# Reading side-chain replacements in an antibody against a HicB-like antitoxin

The target is a bacterial HicB-like antitoxin domain-containing protein.

Target sequence, whose residues carry no prefix below: MNEKMIEYTVIYERGQTNWGAYVPDLPGCVSIGDTLAEVQENIKEAIALYLEVLKEDGQPIPEPSTEVGKVAVTI

Starting antibody Fv, with heavy (H:) and light (L:) chains each numbered sequentially: VH: QVQLVQSGAEVKKPGASVKVSCKASGYRFDIYNYHWVRQAPGQGLEWMGWINASKGKTNYAQKVQGRVTMTADTSTSTAYMDLRSLRSDDTAVYYCARIVNFGIGDVWGQGTTVTVSS VL: DIVMTQTPLSLSVTPGQPASISCKSSQSLATFGFINLLYWYLQKPGQPPQLLIYEASNRASGVPDRFSGSGSGTDFTLKISRVEAEDVGIYYCMQQLQTPYTFGQGTKVEIK

Co-folded model of the target and the binder:
Amino acid sequence: MNEKMIEYTVIYERGQTNWGAYVPDLPGCVSIGDTLAEVQENIKEAIALYLEVLKEDGQPIPEPSTEVGKVAVTI
Amino acid sequence: QVQLVQSGAEVKKPGASVKVSCKASGYRFDIYNYHWVRQAPGQGLEWMGWINASKGKTNYAQKVQGRVTMTADTSTSTAYMDLRSLRSDDTAVYYCARIVNFGIGDVWGQGTTVTVSS
Amino acid sequence: DIVMTQTPLSLSVTPGQPASISCKSSQSLATFGFINLLYWYLQKPGQPPQLLIYEASNRASGVPDRFSGSGSGTDFTLKISRVEAEDVGIYYCMQQLQTPYTFGQGTKVEIK
């Protein structure tokens, strides 16, 4: 049983009253939740739906191409 | 073919109830939210609520809160909207739709006309 | 509730000419990732709504490139670069930022 695992970079942002998540390599893929844990679950579902719809439409699955990093600077 | 097919037109008296069905085919039913949108004659579109097919979680517009029940049957790939205590201003075409907030893959049913008259 | 206001409510257009429809929301539709949860639908006579534009500026699958969406925050525009006979119908903007999801009043587009 060979299920391919693919990993997309997810960016999480804290809002004033909620949390958001979006996926740079899947344009338009966004989710909102009341907590970080909720939005982590929501974006997982959104990614799965995004890919399912692409398959229905006969479109290729985008390759992940985003990395994130942190840079320390003195202020 | 990906589609949503709704039950036929209904004529009801005030105070009665109506239950509209929305059957999915050609795709995996249980991972989507299903929305109900109505349109009174000569009027615009009004969102009534959504249901998550697998979890049964619902969100209803305040205007219909208390009178509407949305359900989903994953074994038959069918969503339902039950509207109770009907009034003449509930006369409308009722649409079910699979809507995803990132927009690709909208699917709309053909609409069900519900007429409420004495 | 987020109020969606469309202008104009009616357009009469000579075939091949451009059309432009404005949609304004009572509060910002911007969310995370620079995404605006604003959607454009066309309802042709006797048909259910069909999605044209999602997230303000993205064309749905199969939508001709004469349709374009723009805007952010509270101000959004749908443009048809060259109106064709098949474009006749009522255009609605819709927000999906918060429930209840709401539509504009609609803009009827007709051919002269």

Every structure and outcome here is a computed prediction, not a laboratory measurement.

## Round 1: H:R98K/H:I104F

Problem: In the starting design, H:Arg98 forms a salt bridge with target Glu56, and H:Ile104 rests on Val53 and Leu54. Does this variant gain or lose affinity relative to the parent, the best design so far?

Solution: Neither; predicted affinity is about level, so the parent stays. Lysine keeps the bridge, while phenylalanine keeps the hydrophobic contacts and adds Tyr50. Both apparently preserve the chemistry that matters.

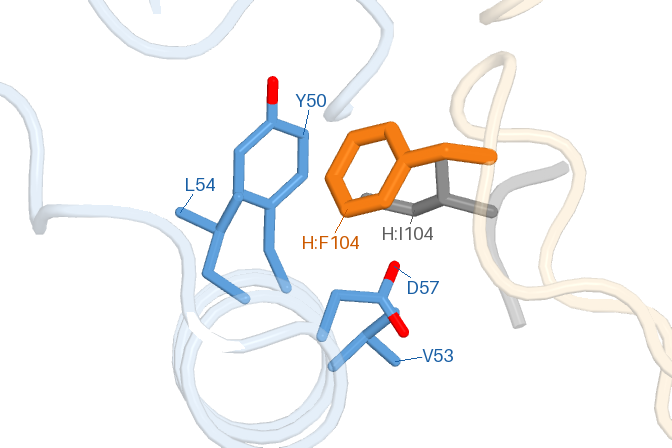
H:I104F beside Tyr50, Val53, Leu54 and Asp57, with the old side chain gray, the new one orange and target residues blue. Only one of the repeated predictions is pictured each time, with dashes for its possible hydrogen bonds; the description keeps to bonds found in a majority of the models.

## Round 2: H:I31P/L:G33N

Problem: H:Ile31 lies against Leu49 and Glu52, while L:Gly33 grazes Glu13 and Tyr22. How does this variant fare?

Solution: It is predicted to fare about equally and is not kept. Proline retains only Leu49, but a new salt bridge from H:Arg28 to Glu52 may compensate. Asparagine merely brushes Glu13.

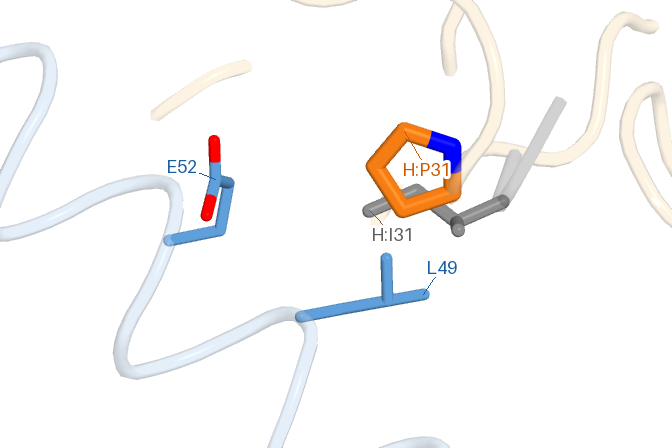
H:I31P beside target Leu49 and Glu52.

## Round 3: H:Y32V/L:E55N

Problem: H:Tyr32 contacts Leu49 and hydrogen-bonds to Glu56, and L:Glu55 meets Gly28. Would you expect these replacements to help engagement?

Solution: No, modelled engagement seems unaffected, and the parent stays. Valine keeps Leu49 without the hydrogen bond, and asparagine hardly reaches Gly28. The lost interactions may be dispensable, or offset by new polar contacts with Glu38, Glu41 and Glu45.

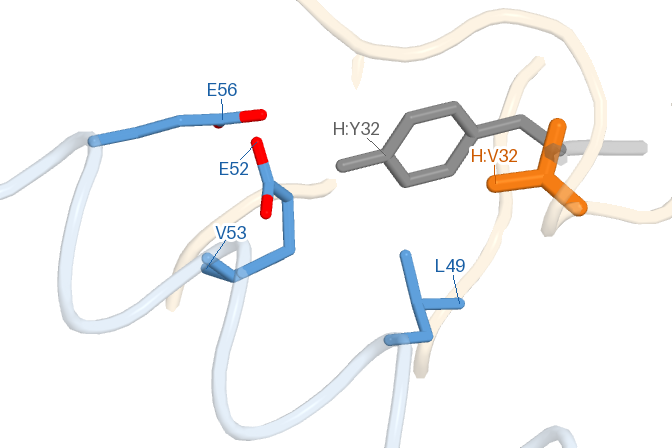
H:Y32V near target Leu49, Glu52, Val53 and Glu56.

## Round 4: L:F32H/L:L97F

Problem: L:Phe32 spreads over target Glu13, Gly15, Asn18, Trp19, Gly20 and Ile32, whereas L:Leu97 makes no lasting contact. What happens to binding with these replacements?

Solution: Predicted binding deteriorates, so both are dropped. Histidine holds only Glu13, and L:Phe97 just skims Asn18 and Ile32. The smaller, more polar ring probably covers this surface less well, though neither replacement is tested alone.

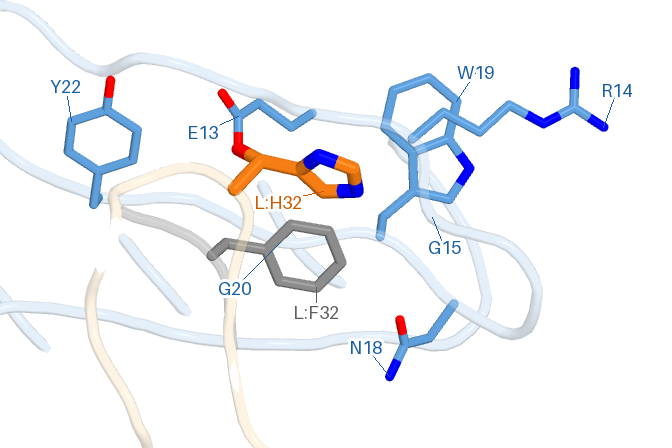
L:F32H near target Glu13, Asn18, Trp19 and Gly20.

## Round 5: H:I104L/L:F32K

Problem: H:Ile104 sits on Val53 and Leu54 in a target helix, and L:Phe32 covers the strands around Glu13 and Gly20. Does this variant gain or lose affinity?

Solution: It is predicted to lose affinity and is discarded. No reliable binding arrangement emerges, so contacts cannot explain the loss. Exchanging a flat ring for a flexible, charged chain is the more drastic change, but leucine may contribute.

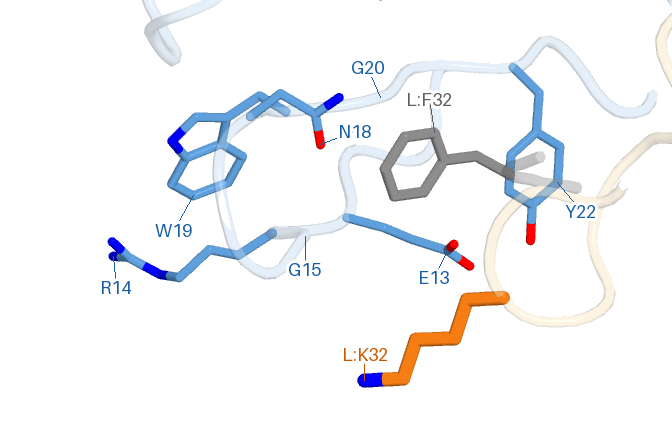
L:F32K overlaid on the parent's pose, near target Glu13, Gly20 and Tyr22.

## Round 6: H:R98K/L:F32S

Problem: H:Arg98 pairs with Glu56, and L:Phe32 lies across the patch around Gly20. How does this variant compare with the parent?

Solution: It fares about equally in the prediction, and the parent stays. Lysine scarcely reaches Glu56. Serine hydrogen-bonds to Glu13 and the backbone of Gly20 and Ala21, and also contacts Tyr22. These bonds plausibly make up for the missing ring.

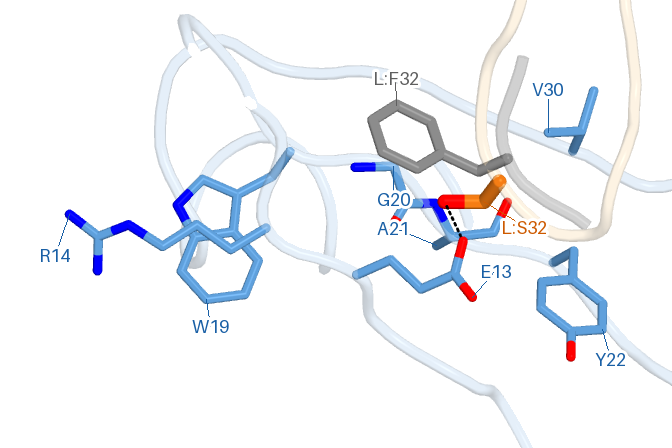
L:F32S beside target Glu13, Gly20, Ala21 and Tyr22.

## Round 7: H:Y27F/L:L37F

Problem: H:Tyr27 brushes Glu56, and L:Leu37 brushes Val30. Should phenylalanine at both positions help engagement?

Solution: No, computed engagement looks unchanged, and neither is kept. H:Phe27 remains marginal. L:Phe37 settles against Val30, apparently too small a gain to matter.

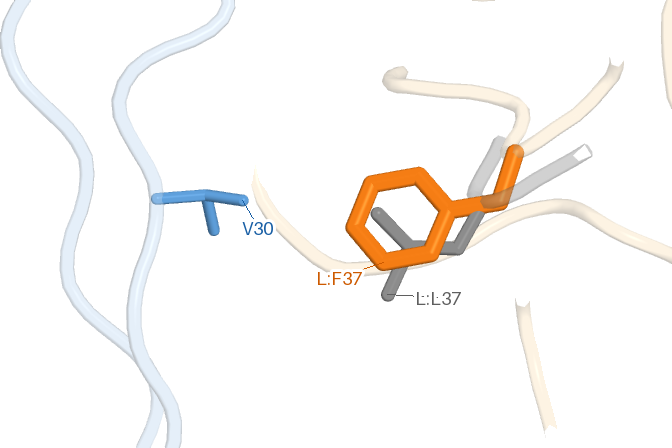
L:L37F beside target Val30.

## Round 8: H:R98Q/L:F32Y

Problem: H:Arg98 offers its charge to Glu56, and L:Phe32 offers its ring to the target's strands. What happens to binding with glutamine and tyrosine?

Solution: Binding is expected to deteriorate, so the parent stays. The variant's placement is too uncertain to read contacts. Glutamine cannot form a salt bridge, and tyrosine's hydroxyl may fit poorly; either could be responsible.

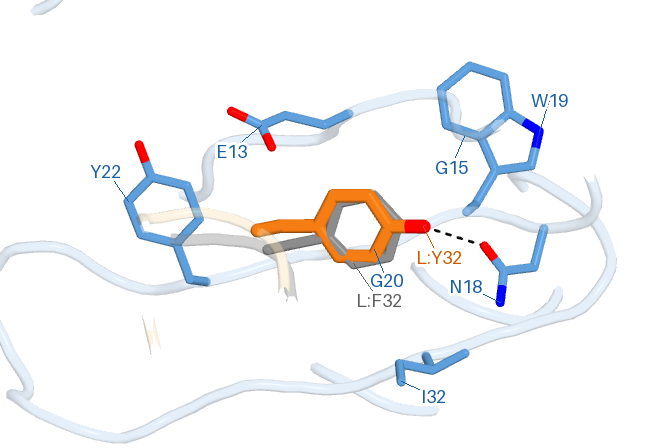
L:F32Y near target Glu13, Gly20, Tyr22 and Ile32.

## Round 9: H:I31K/H:I104D

Problem: H:Ile31 touches Leu49 and Glu52, and H:Ile104 touches Val53 and Leu54. Does charging both positions raise or lower affinity?

Solution: Predicted affinity falls, and the pair is dropped. Without a dependable pose, the reason is conjecture: both replacements remove hydrophobic cover from the helix, and aspartate may also repel nearby Asp57.

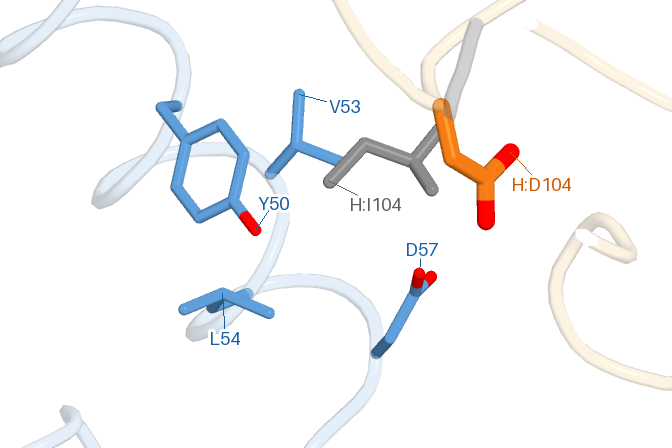
H:I104D near target Tyr50, Val53, Leu54 and Asp57.

## Round 10: H:Y32F/L:G33S

Problem: H:Tyr32 leans on Leu49 and hydrogen-bonds to Glu56, while L:Gly33 skirts Glu13 and Tyr22. How does this variant fare?

Solution: It is predicted to fare better and becomes the parent. H:Phe32 gives up the hydrogen bond but contacts both Leu49 and Val53, while serine only grazes Glu13. Nearby, L:Phe32 shifts from Gly15, Asn18 and Trp19 to Ala21 and Tyr22, and L:Ile35 also gains Tyr22. A nonpolar ring may suit the helix better, but the light-chain shift could share the credit.

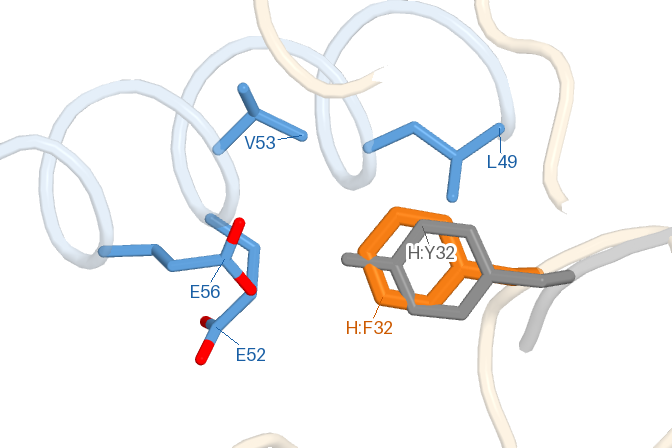
H:Y32F near target Leu49, Glu52, Val53 and Glu56.

## Round 11: H:G103S/L:S33G

Problem: H:Gly103 has no persistent target contact, and L:Ser33 lightly touches Glu13. Would you expect these replacements to help engagement?

Solution: No, they are predicted to hinder it and are dropped. H:Ser103 gains no steady contact, but neighbouring H:Phe102 trades Val53 for Cys29 and Ala46. L:Phe32 loses Ala21, and L:Ile35 loses Tyr22. Changed loop shapes are a plausible cause, since glycine permits unusual backbone angles.

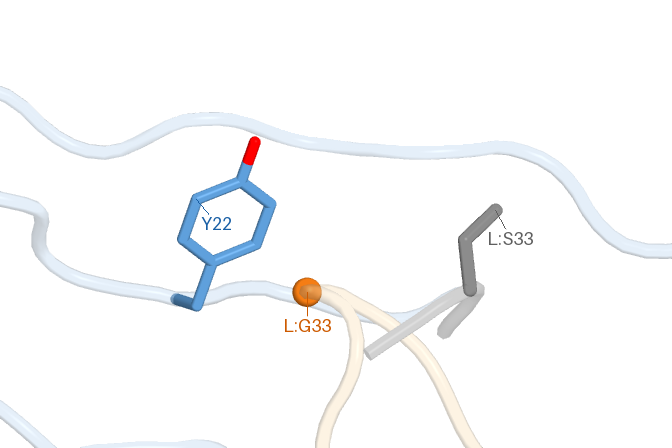
L:S33G near target Tyr22, with the parent overlaid on the variant's pose.

## Round 12: H:I104R/L:S33G

Problem: In the parent, H:Ile104 now contacts Val53 and Asp57, and L:Ser33 brushes Glu13. What happens to binding with this pair?

Solution: Predicted binding stays level, and the parent is retained. Arginine rests against Val53 and Gln59 and forms a salt bridge with Asp57, so its long chain seems to substitute for isoleucine. Glycine still brushes Glu13; either it costs little or arginine offsets the cost.

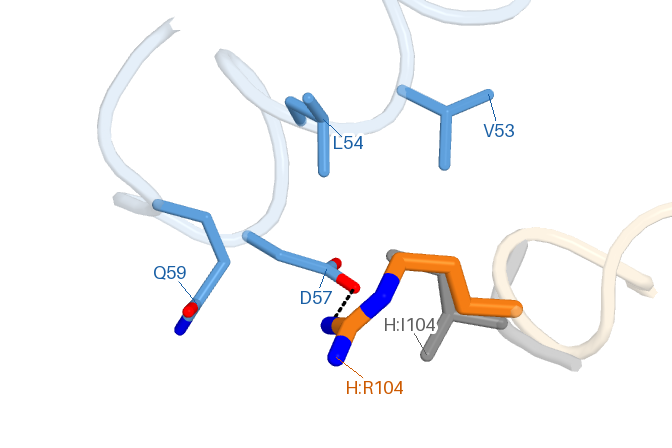
H:I104R beside target Val53, Leu54, Asp57 and Gln59.

## Round 13: H:F32L/L:L37M

Problem: H:Phe32 covers Leu49 and Val53, and L:Leu37 meets target Ile32. Does this variant gain or lose affinity?

Solution: It loses predicted affinity and is set aside. Leucine misses Val53 and hardly reaches Leu49, whereas methionine keeps Ile32 and adds Val30. Poorer coverage of the helix is the likelier cause.

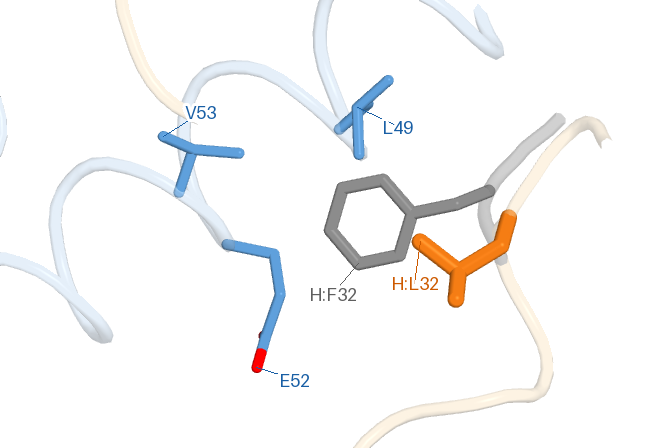
H:F32L near target Leu49, Glu52 and Val53.

## Round 14: H:F102L/L:F32H

Problem: H:Phe102 contacts Gly28, Tyr50 and Val53, and L:Phe32 contacts Glu13, Gly20, Ala21 and Tyr22. How does replacing both fare?

Solution: It fares worse in the prediction, so the parent stays. Leucine retains only Tyr50. Histidine hydrogen-bonds to Asn18 and the Gly20 backbone but leaves Ala21 and Tyr22, while L:Ile35 and L:Leu37 lose contacts too. The lost packing probably outweighs the new bonds.

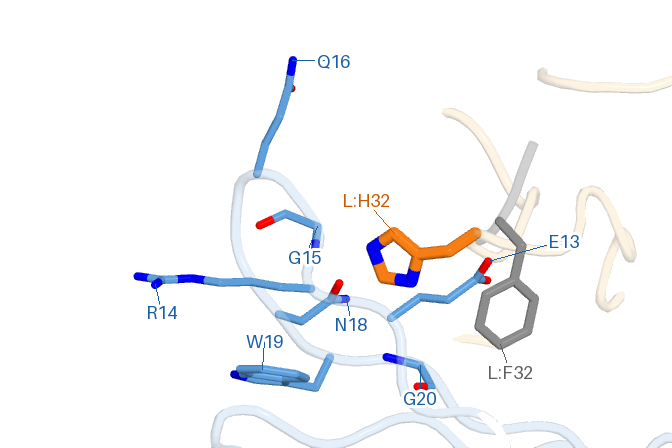
L:F32H beside target Glu13, Gly15, Asn18, Trp19 and Gly20.

## Round 15: H:N101G/L:T31I

Problem: H:Asn101 grazes Gly28, and L:Thr31 rests on target Ile32. Should these replacements help engagement?

Solution: Yes, they are predicted to help, and both are kept. Each position retains its partner, while H:Ile104 gains Leu54 and L:Phe32 gains Ile11 and Tyr12. Isoleucine may better match its hydrophobic partner, and glycine may let the heavy-chain loop settle, but their contributions cannot be separated.

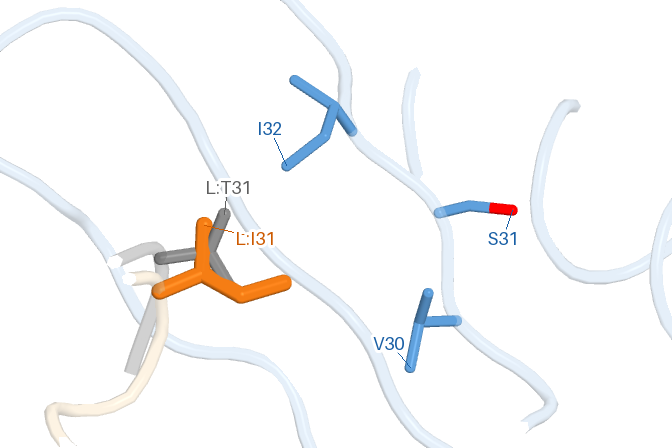
L:T31I beside target Val30, Ser31 and Ile32.

## The design carrying H:Y32F/H:N101G/L:T31I/L:G33S

The best design overall combines rounds 10 and 15. It ranks far above the start, and its interface is predicted with moderate confidence.

Final sequence: VH: QVQLVQSGAEVKKPGASVKVSCKASGYRFDIFNYHWVRQAPGQGLEWMGWINASKGKTNYAQKVQGRVTMTADTSTSTAYMDLRSLRSDDTAVYYCARIVGFGIGDVWGQGTTVTVSS VL: DIVMTQTPLSLSVTPGQPASISCKSSQSLAIFSFINLLYWYLQKPGQPPQLLIYEASNRASGVPDRFSGSGSGTDFTLKISRVEAEDVGIYYCMQQLQTPYTFGQGTKVEIK

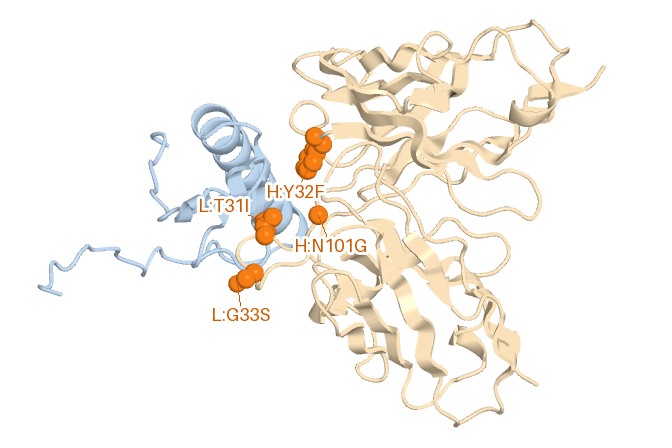
The final complex, with the target pale blue, the binder pale orange and side chains differing from the start as orange spheres.

## What this target wants from a binder

Along the helix bearing Leu49, Tyr50, Val53 and Leu54, the predictions favor hydrophobic side chains: H:Ile31, H:Phe32, H:Phe102 and H:Ile104, the last also tolerating phenylalanine or arginine. Positive charges flank this patch, with H:Lys55 meeting Glu45 and H:Arg98 meeting Glu56.

On the strands, they favor L:Phe32 around Glu13 and Tyr22, though a hydrogen-bonding serine appears workable. Aliphatic L:Ile31, L:Ile35 and L:Leu37 cover target Val30 and Ile32. The favored loops carry small residues: H:Gly101, H:Gly103 and L:Ser33.

Because replacements come in pairs, the warnings are tentative. The predictions disfavor leucine in place of H:Phe32 or H:Phe102, aspartate for H:Ile104, serine for H:Gly103, an uncharged substitute for H:Arg98, and histidine, lysine or tyrosine for L:Phe32.